# A nanobody against protein-glutamate methylesterase/protein-glutamine glutaminase

The target is a protein-glutamate methylesterase/protein-glutamine glutaminase from Actinomycetota, possibly a single domain of it. The site combines the hydrophobic face of a helix with neighbouring loops and a short helical turn.

Target sequence: MVPKCRGRAAGAVTVLTVDDQDVFRTALRELIAATPGFEQAGEAASGAEAIERAAELEPDVVLLDVRMPGMDGIETARRLNRLARPPLVVLISLDPTAAPTTECGAATFVTKQELSTARLHAIWTAHDGGGRPS

Starting nanobody: QVQLVESGGGLVQAGGSLRLSCAASGSSLGFNFMGWYRQAPGKQRELVAAILNEELTSYADSVKGRFTISRDNAKNTVYLQMNSLKPGDTAVYYCNLEEGYYGRKKDYWGQGTQVTVSS

Predicted complex (target, then binder):
């Protein structure tokens, strides 16, 4: 009835964080460390680096800043979704108007002001629960 | 433009406390990350603490457990409570406001306030 694969392995949810601002990457590192069941897989300071890191690390989640110099988060999300093992992409921004208006493959958009340990859990639970057979 | 006004610096003995304040004002204030950097004589400016909200904070390892950053969003004011001060905390403390959301990163800096910790 139910396939052998019942979802994720019991290990922690791995997160790649992508933001061009050092101070925010440090804050995200601390947030993830404080979030039970989550762990940092790595960091990236640009869209190009994010794609390379995601291919290498195969994170479960990518927290991806929308507004970055060069390749922005919208284009980065599109490319992440072409990977062999696409991560759950969560777009983030200080600016609530940065939410994408066209499809880019991101699962959701969250303002940086709304980020919290509870919100990370809620986002993952919605993805994981929605992706499992019931 | 954004203006940052720091206050609360001064001379204090080791083991003492100070509370720094930084009020941001200006017609173009967006959503932002505010914080404190410091620069001791002969050293590079380093991050002390920064905050967006109570769950999104950053602290230098050397101040964790002794310093607490907080923010009043209604006033665009950030506070740094500095406890258990050590002579090594002596520096000019600069308020910083970062806006990275309008196509480019913008940093705003205060003029700095001196903190001196004596033995």
């Amino acid at each position: 009835m139910v396939p052998k694969c019942r979802g994720r392995a019991a290990g922690a949810v791995t997160v790649l964080t992508v933001d061009d601002q050092d101070v925010f990457r440090t804050a995200l590192r601390e947030l993830i460390a404080a979030t039970p069941g989550f762990e940092q897989a790595g960091e990236a300071a640009s869209g190009a680096e994010a794609i390379e890191r995601a291919a290498e690390l195969e994170p479960d989640v990518v927290l991806l800043d929308v507004r970055m110099p060069g390749m922005d988060g919208i284009e980065t999300a599109r490319r992440l979704n072409r990977l062999a093992r696409p991560p759950l992409v969560v777009l983030i921004s200080l600016d609530p108007t940065a939410a994408p208006t066209t499809e880019c493959g991101a699962a959701t958009f969250v303002t940086k002001q709304e980020l919290s340990t509870a919100r990370l859990h809620a986002i993952w639970t919605a993805h994981d629960g929605g992706g499992r057979p019931s | 433009q954004v203006q940052l006004v720091e206050s609360g610096g001064g001379l204090v003995q080791a083991g003492g406390s100070l509370r720094l304040s930084c009020a941001a004002s200006g017609s173009s204030l967006g959503f932002n990350f505010m914080g404190w950097y410091r620069q001791a004589p002969g050293k590079q400016r380093e991050l002390v603490a920064a905050i967006l909200n109570e769950e999104l904070t950053s602290y230098a390892d050397s101040v964790k457990g002794r310093f607490t950053i907080s923010r009043d969003n209604a006033k665009n004011t950030v506070y740094l409570q500095m406890n258990s001060l050590k002579p090594g905390d002596t520096a000019v403390y600069y308020c910083n406001l970062e806006e990275g959301y309008y196509g480019r990163k913008k940093d705003y800096w205060g003029q700095g306030t001196q903190v001196t910790v004596s033995s």

Every verdict on binding here comes from scoring predicted structures, with nothing measured. Numbering runs sequentially along each chain, without an antibody scheme, and residues belong to the nanobody unless marked as the target's.

At the start, F33 in CDR1, framework L47, and L56 and S58 in CDR2 cover the target helix around V23–L31, while K64 forms a salt bridge with target E30. L52, N53 and E55 follow the target's K112–T117 segment. Each round mutates the baseline, the best design so far, and only a predicted improvement is carried forward.

## The CDR3 loop and the helix face

Round 1 tries G103→W in CDR3, where the glycine only grazes target R67. The predicted effect is strongly negative. No reliable pose emerges, so there are no new contacts to inspect. The loop may lack room for an indole, or may need a backbone conformation that glycine adopts easily.

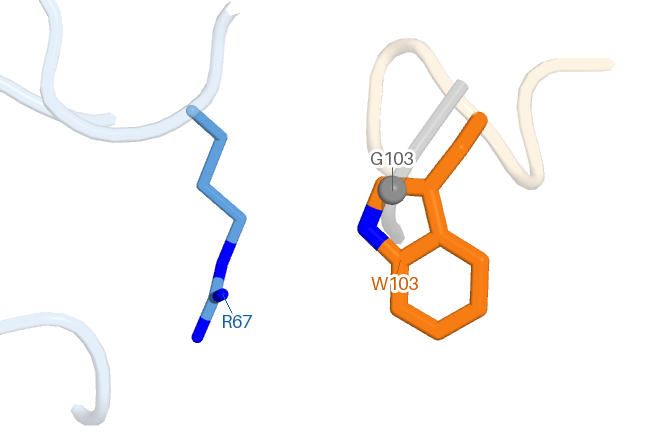
G103→W beside target R67, with the old side chain gray, the new one orange and target residues blue. Throughout, dashed lines are the polar contacts of just the one model drawn; the text goes by what most predictions agree on, which may be fewer bonds.

Round 2 makes F33→L, replacing a ring that rests on target V23, F24 and A27. Predicted binding is essentially unchanged, and the baseline stays. Leucine keeps target V23 and F24 but misses A27, and F31 loses target Q113. A smaller hydrophobe seems sufficient for this patch.

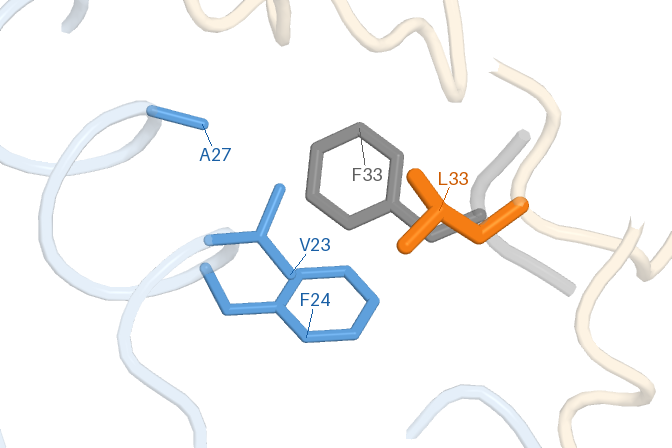
F33→L with target V23, F24 and A27.

In round 3, T57→I + E98→Y changes two residues with only faint contacts, T57 to target A27 and E30, and E98 to target V23. The result is a large predicted gain, and both enter the baseline. I57 remains peripheral, whereas Y98 lies against target Q21, F24 and L94. L56 also reaches target K112, and S58 hydrogen-bonds to the backbone of target V23 and A27. Replacing a carboxylate with a ring beside hydrophobic residues is a plausible cause, though neither mutation is tested alone.

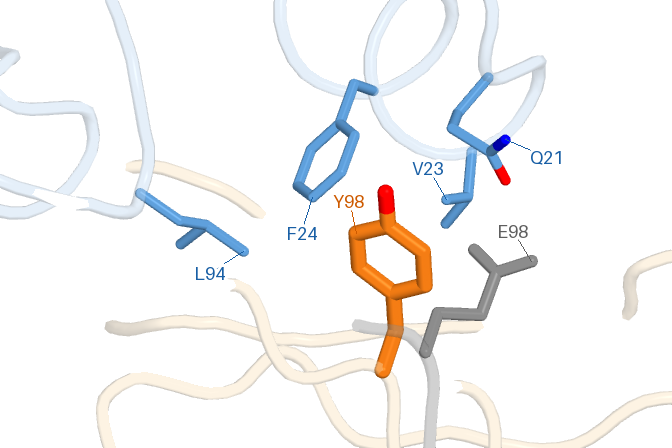
E98→Y with target Q21, V23, F24 and L94.

Round 4 introduces G100→E at a glycine that brushes target L94 and D95. The predicted effect is positive, so E100 is kept. It sits against target L94, while Y98 gains a hydrogen bond to target Q21 and Y101 meets target P96. There are apparent costs: E100 approaches the like-charged target D65, K105 loses its salt bridge to that residue, and S58 trades its bond to target A27 for packing. Better seating of CDR3 probably outweighs them.

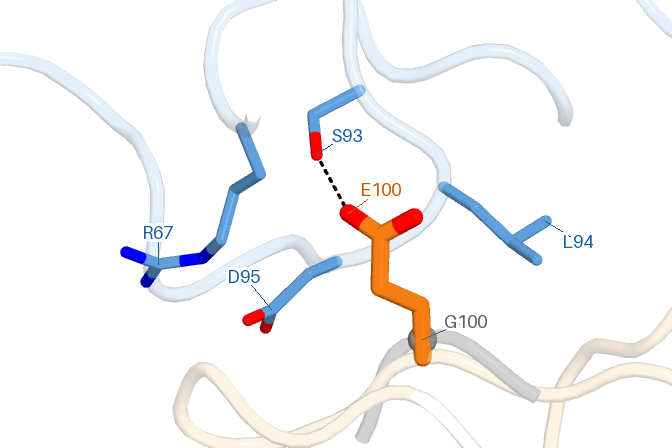
G100→E with target R67, S93, L94 and D95.

Round 5 combines F33→L + Y102→G. By now F33 touches only target F24, while Y102 leans on target T97 and bonds through its backbone to target D95. A predicted gain follows, and the pair is adopted. L33 covers target V23 and F24, and the G102 backbone bonds to target D95 and T97. Hydrogen bonds also appear from E55 to target T117 and from E100 to target Q21, although K105 loses its salt bridge to target D20. Glycine may let the loop settle closer, but leucine could also contribute in this new background.

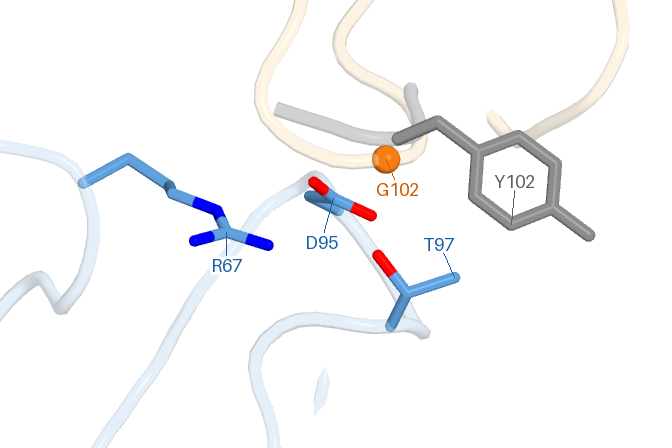
Y102→G with target R67, D95 and T97.

## Around the target's Q113, T26 and D95

Round 6 tests F31→N in CDR1, where the ring lies on target Q113. The prediction hardly moves, and F31 stays. Asparagine makes the same contact, though L56 slips off target K112. An aromatic ring appears unnecessary beside this polar partner.

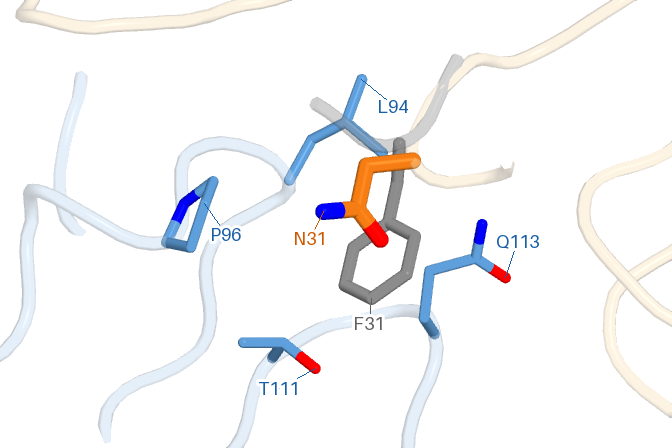
F31→N with target L94, P96, T111 and Q113.

Round 7 brings S58→Y + E100→V. S58 sits against target V23, T26 and A27 and bonds to the V23 backbone; E100 bonds to target Q21 and touches target L94 and D95. The predicted effect is neutral, and neither is kept. Both hydrogen bonds go, leaving Y58 on target V23 and T26, and V100 on target D95. New bonds from the N32 and L52 backbones to target Q113 may compensate.

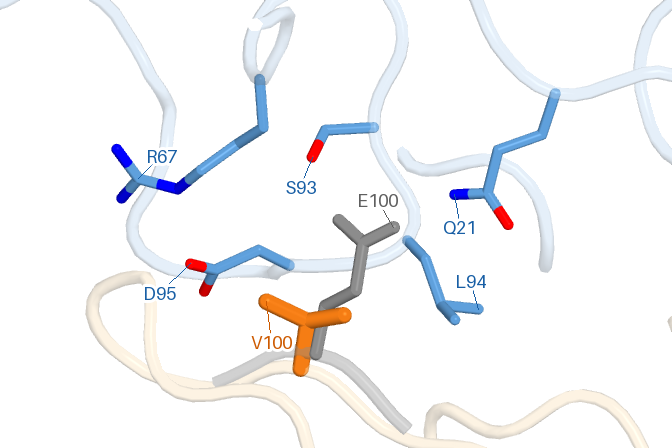
E100→V with target Q21, R67, S93, L94 and D95.

## CDR2 between the helix and the target's K112

In round 8, L56→E replaces a leucine nestled among target A27, L31, K112 and L115. This gives a predicted loss. Of those partners, glutamate retains only target L115, and L52 shifts from target L94 to F24. A carboxylate is costly to strip of water, and this largely hydrophobic pocket probably offers little in return.

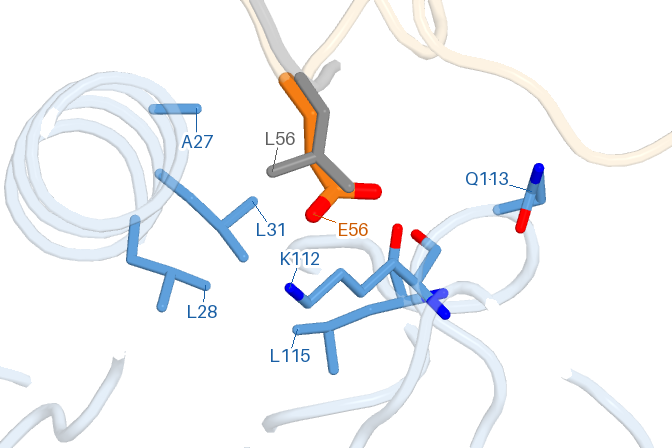
L56→E with target A27, L28, L31, K112, Q113 and L115.

Round 9 makes L52→N, where leucine contacts target L94, K112 and Q113. The predicted effect is negative. Asparagine bonds to the backbone of target K112 but gives up the packing, and hydrogen bonds vanish between N53 and target Q113, E55 and target T117, and E100 and target Q21. Since the two side chains are similar in size, nonpolar character is likely what matters.

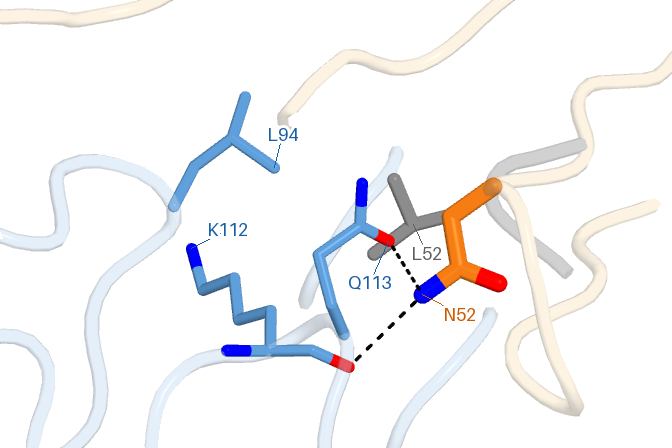
L52→N with target L94, K112 and Q113.

Round 10 pairs I57→V + S58→I. I57 skims target A27 and E30, while S58 has its contacts with target V23, T26 and A27. Predicted binding falls. V57 has no consistent partner, and I58 keeps the packing without the bond to the target V23 backbone. L47, L52 and L56 lose target V23, L94 and K112, respectively. A β-branched residue at 58 may disturb its neighbours, but the pair cannot be separated, and the tolerated tyrosine in round 7 argues against bulk alone.

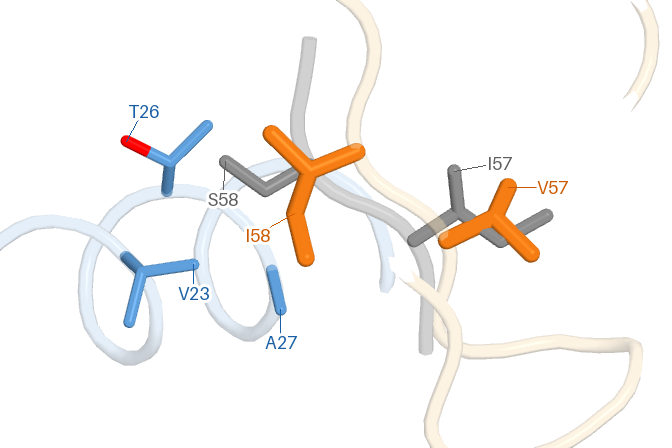
I57→V + S58→I with target V23, T26 and A27.

## CDR1, CDR3 and the rim

Round 11 tries F31→S, again replacing the ring that lies on target Q113. There is no appreciable predicted change, and the baseline stands. Serine touches that glutamine and hydrogen-bonds to it, while L56 loses target K112. Together with the asparagine result, this suggests a permissive position.

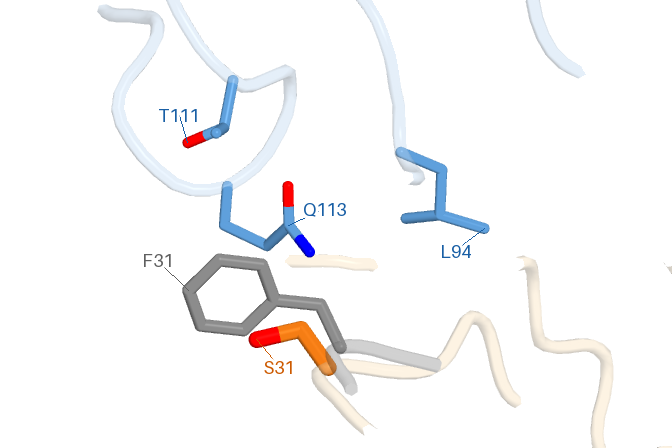
F31→S with target L94, T111 and Q113.

Round 12 applies L33→F + G103→F. L33 covers target V23 and F24, and the G103 backbone now bonds to target D95. The outcome is a predicted loss. F33 keeps the same partners, but F103 exchanges the backbone bond for contact with target R67. Y98 and E100 lose contacts with target Q21, although G102 and K105 gain polar partners. Given round 1, a ring at 103 is the likelier culprit, though it is not isolated here.

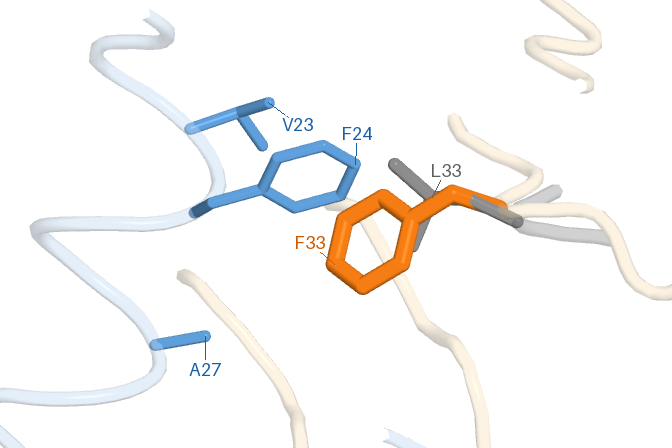
L33→F with target V23, F24 and A27.

In round 13, I57→R + E99→D alters residues with marginal contacts, I57 to target A27 and E30, and E99 to target L94. Predicted binding stays level, so neither is retained. Both replacements remain marginal, and arginine forms no salt bridge with target E30. A nearby opposite charge apparently offers little unless the side chains actually meet.

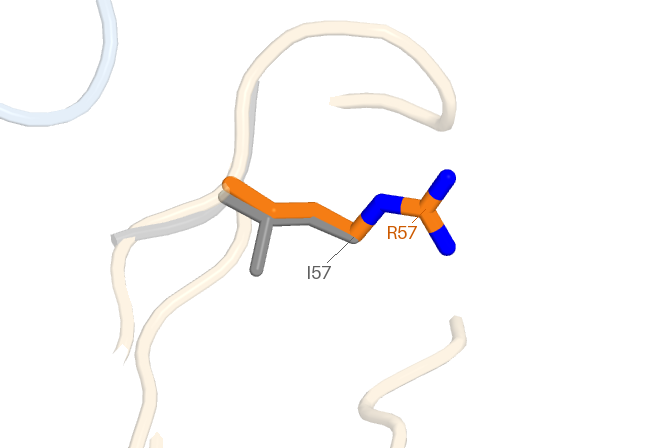
I57→R, with no target residue close enough to be drawn.

## Along the target's K112–L115 backbone

Round 14 shortens a side chain with L52→V, where leucine rests on target L94, K112 and Q113. The predicted effect is positive, and V52 joins the baseline. Valine keeps all those partners. The G30 and N32 backbones now bond to target Q113, and N53 bonds to the backbone of target K112, though CDR3 sheds some contact. Unlike asparagine, valine preserves the nonpolar surface, and its shorter reach probably lets CDR1 and CDR2 draw closer to the target.

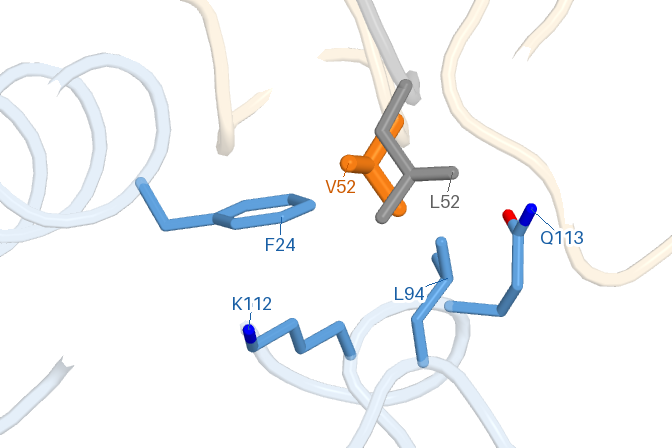
L52→V with target F24, L94, K112 and Q113.

Round 15 makes N53→Y + Y98→N. N53 bonds to the backbone of target K112, Q113 and L115; Y98 bonds to target Q21 and covers target F24 and L94. A large predicted loss results. Y53 merely leans on target Q113, N98 scarcely reaches target L94, and the G30 and N32 bonds to target Q113 disappear. A polar anchor and an aromatic contact go together, so either or both could be responsible.

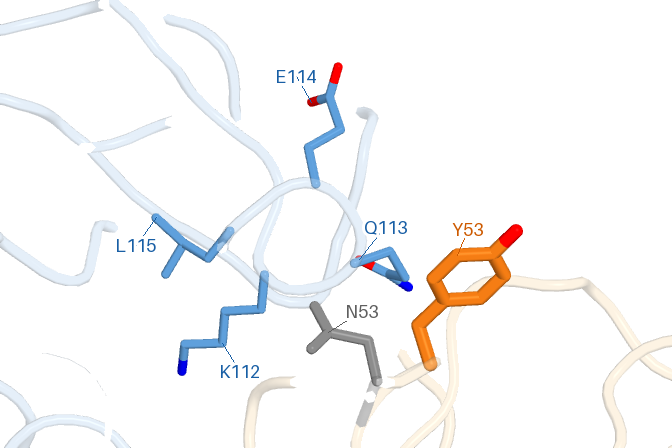
N53→Y with target K112, Q113, E114 and L115.

Round 16 tests L56→K, with the leucine now surrounded by target A27, L28, L31 and K112. The predicted effect is sharply negative. Lysine abandons the hydrophobic helix face, lying along target K112 and Q113 and bonding to the backbone of target K112 and L115. V52 loses target L94 and K112 as well. With either charge disfavored at 56, the likely requirement is hydrophobic filling, which the new hydrogen bonds do not replace.

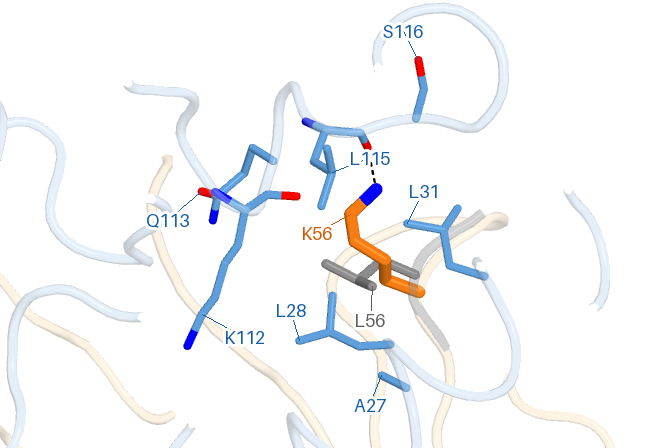
L56→K with target A27, L28, L31, K112, Q113, L115 and S116.

## The outer parts of CDR3 and CDR1

Round 17 enlarges a ring with Y101→W, where tyrosine lies over target P96 and T97. The prediction is about the same, and Y101 remains. Tryptophan has identical partners, so its extra surface seems to find nothing more to cover.

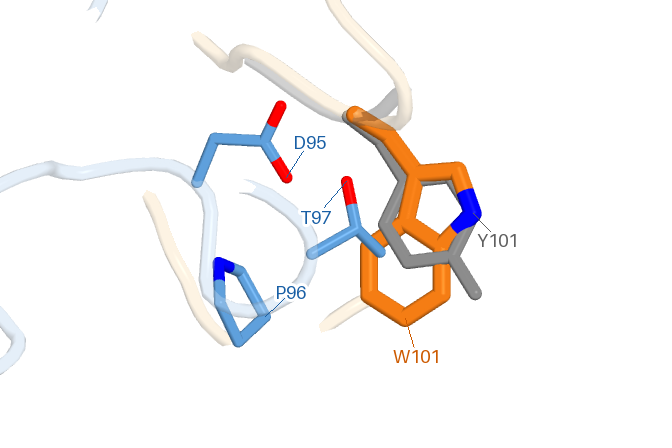
Y101→W with target D95, P96 and T97.

Round 18 tries G30→S at a glycine whose backbone bonds to target Q113. Neither a gain nor a loss is predicted, and G30 stays. Serine only brushes target Q113, and the N32 bond to it also goes. These CDR1 bonds therefore look dispensable, which cautions against crediting them for round 14.

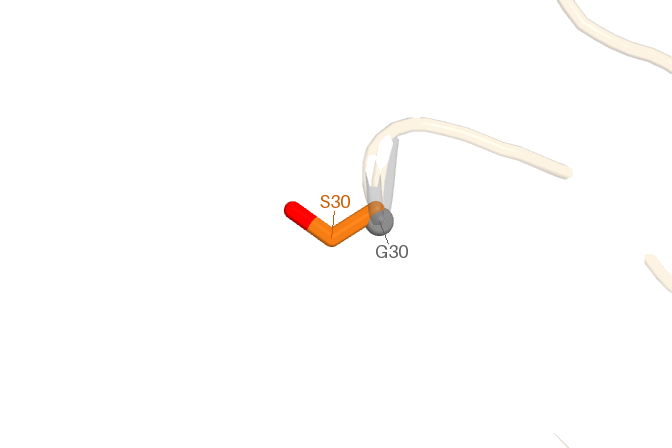
G30→S, with no target residue close enough to be drawn.

## The whole interface

The best design is the baseline from round 14, carrying F33→L + L52→V + T57→I + E98→Y + G100→E + Y102→G. It shows a large predicted gain over the start, with a confidently modelled interface.

Final nanobody: QVQLVESGGGLVQAGGSLRLSCAASGSSLGFNLMGWYRQAPGKQRELVAAIVNEELISYADSVKGRFTISRDNAKNTVYLQMNSLKPGDTAVYYCNLYEEYGGRKKDYWGQGTQVTVSS

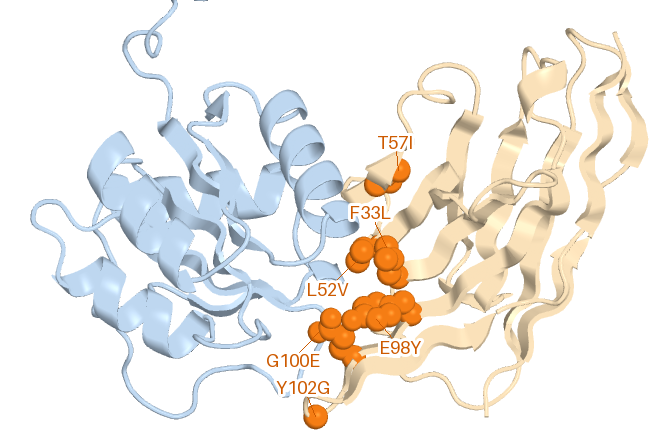
The final complex, with the target pale blue, the nanobody pale orange and side chains that differ from the start as orange spheres.

The predictions favor a hydrophobic centre bordered by hydrogen bonds. Position 56 wants a nonpolar side chain such as leucine against target A27, L28 and L31, and position 52 a compact hydrophobe, with valine the best tried. Leucine or phenylalanine at 33 can cover target V23 and F24. Paired mutations support, less directly, tyrosine at 98 over target F24 and L94, asparagine at 53 along the target's K112–L115 backbone, and serine at 58 on the helix.

In CDR3, the models favor glutamate over glycine at 100, where it reaches target Q21 and L94, and the best design uses glycines at 102 and 103 for backbone bonds to the target's D95–T97 loop. Positions 30, 31, 57, 99 and 101 tolerate some substitution. The predictions warn against charge at 56, a polar replacement at 52, a bulky ring at 103, and giving up N53 and Y98 together.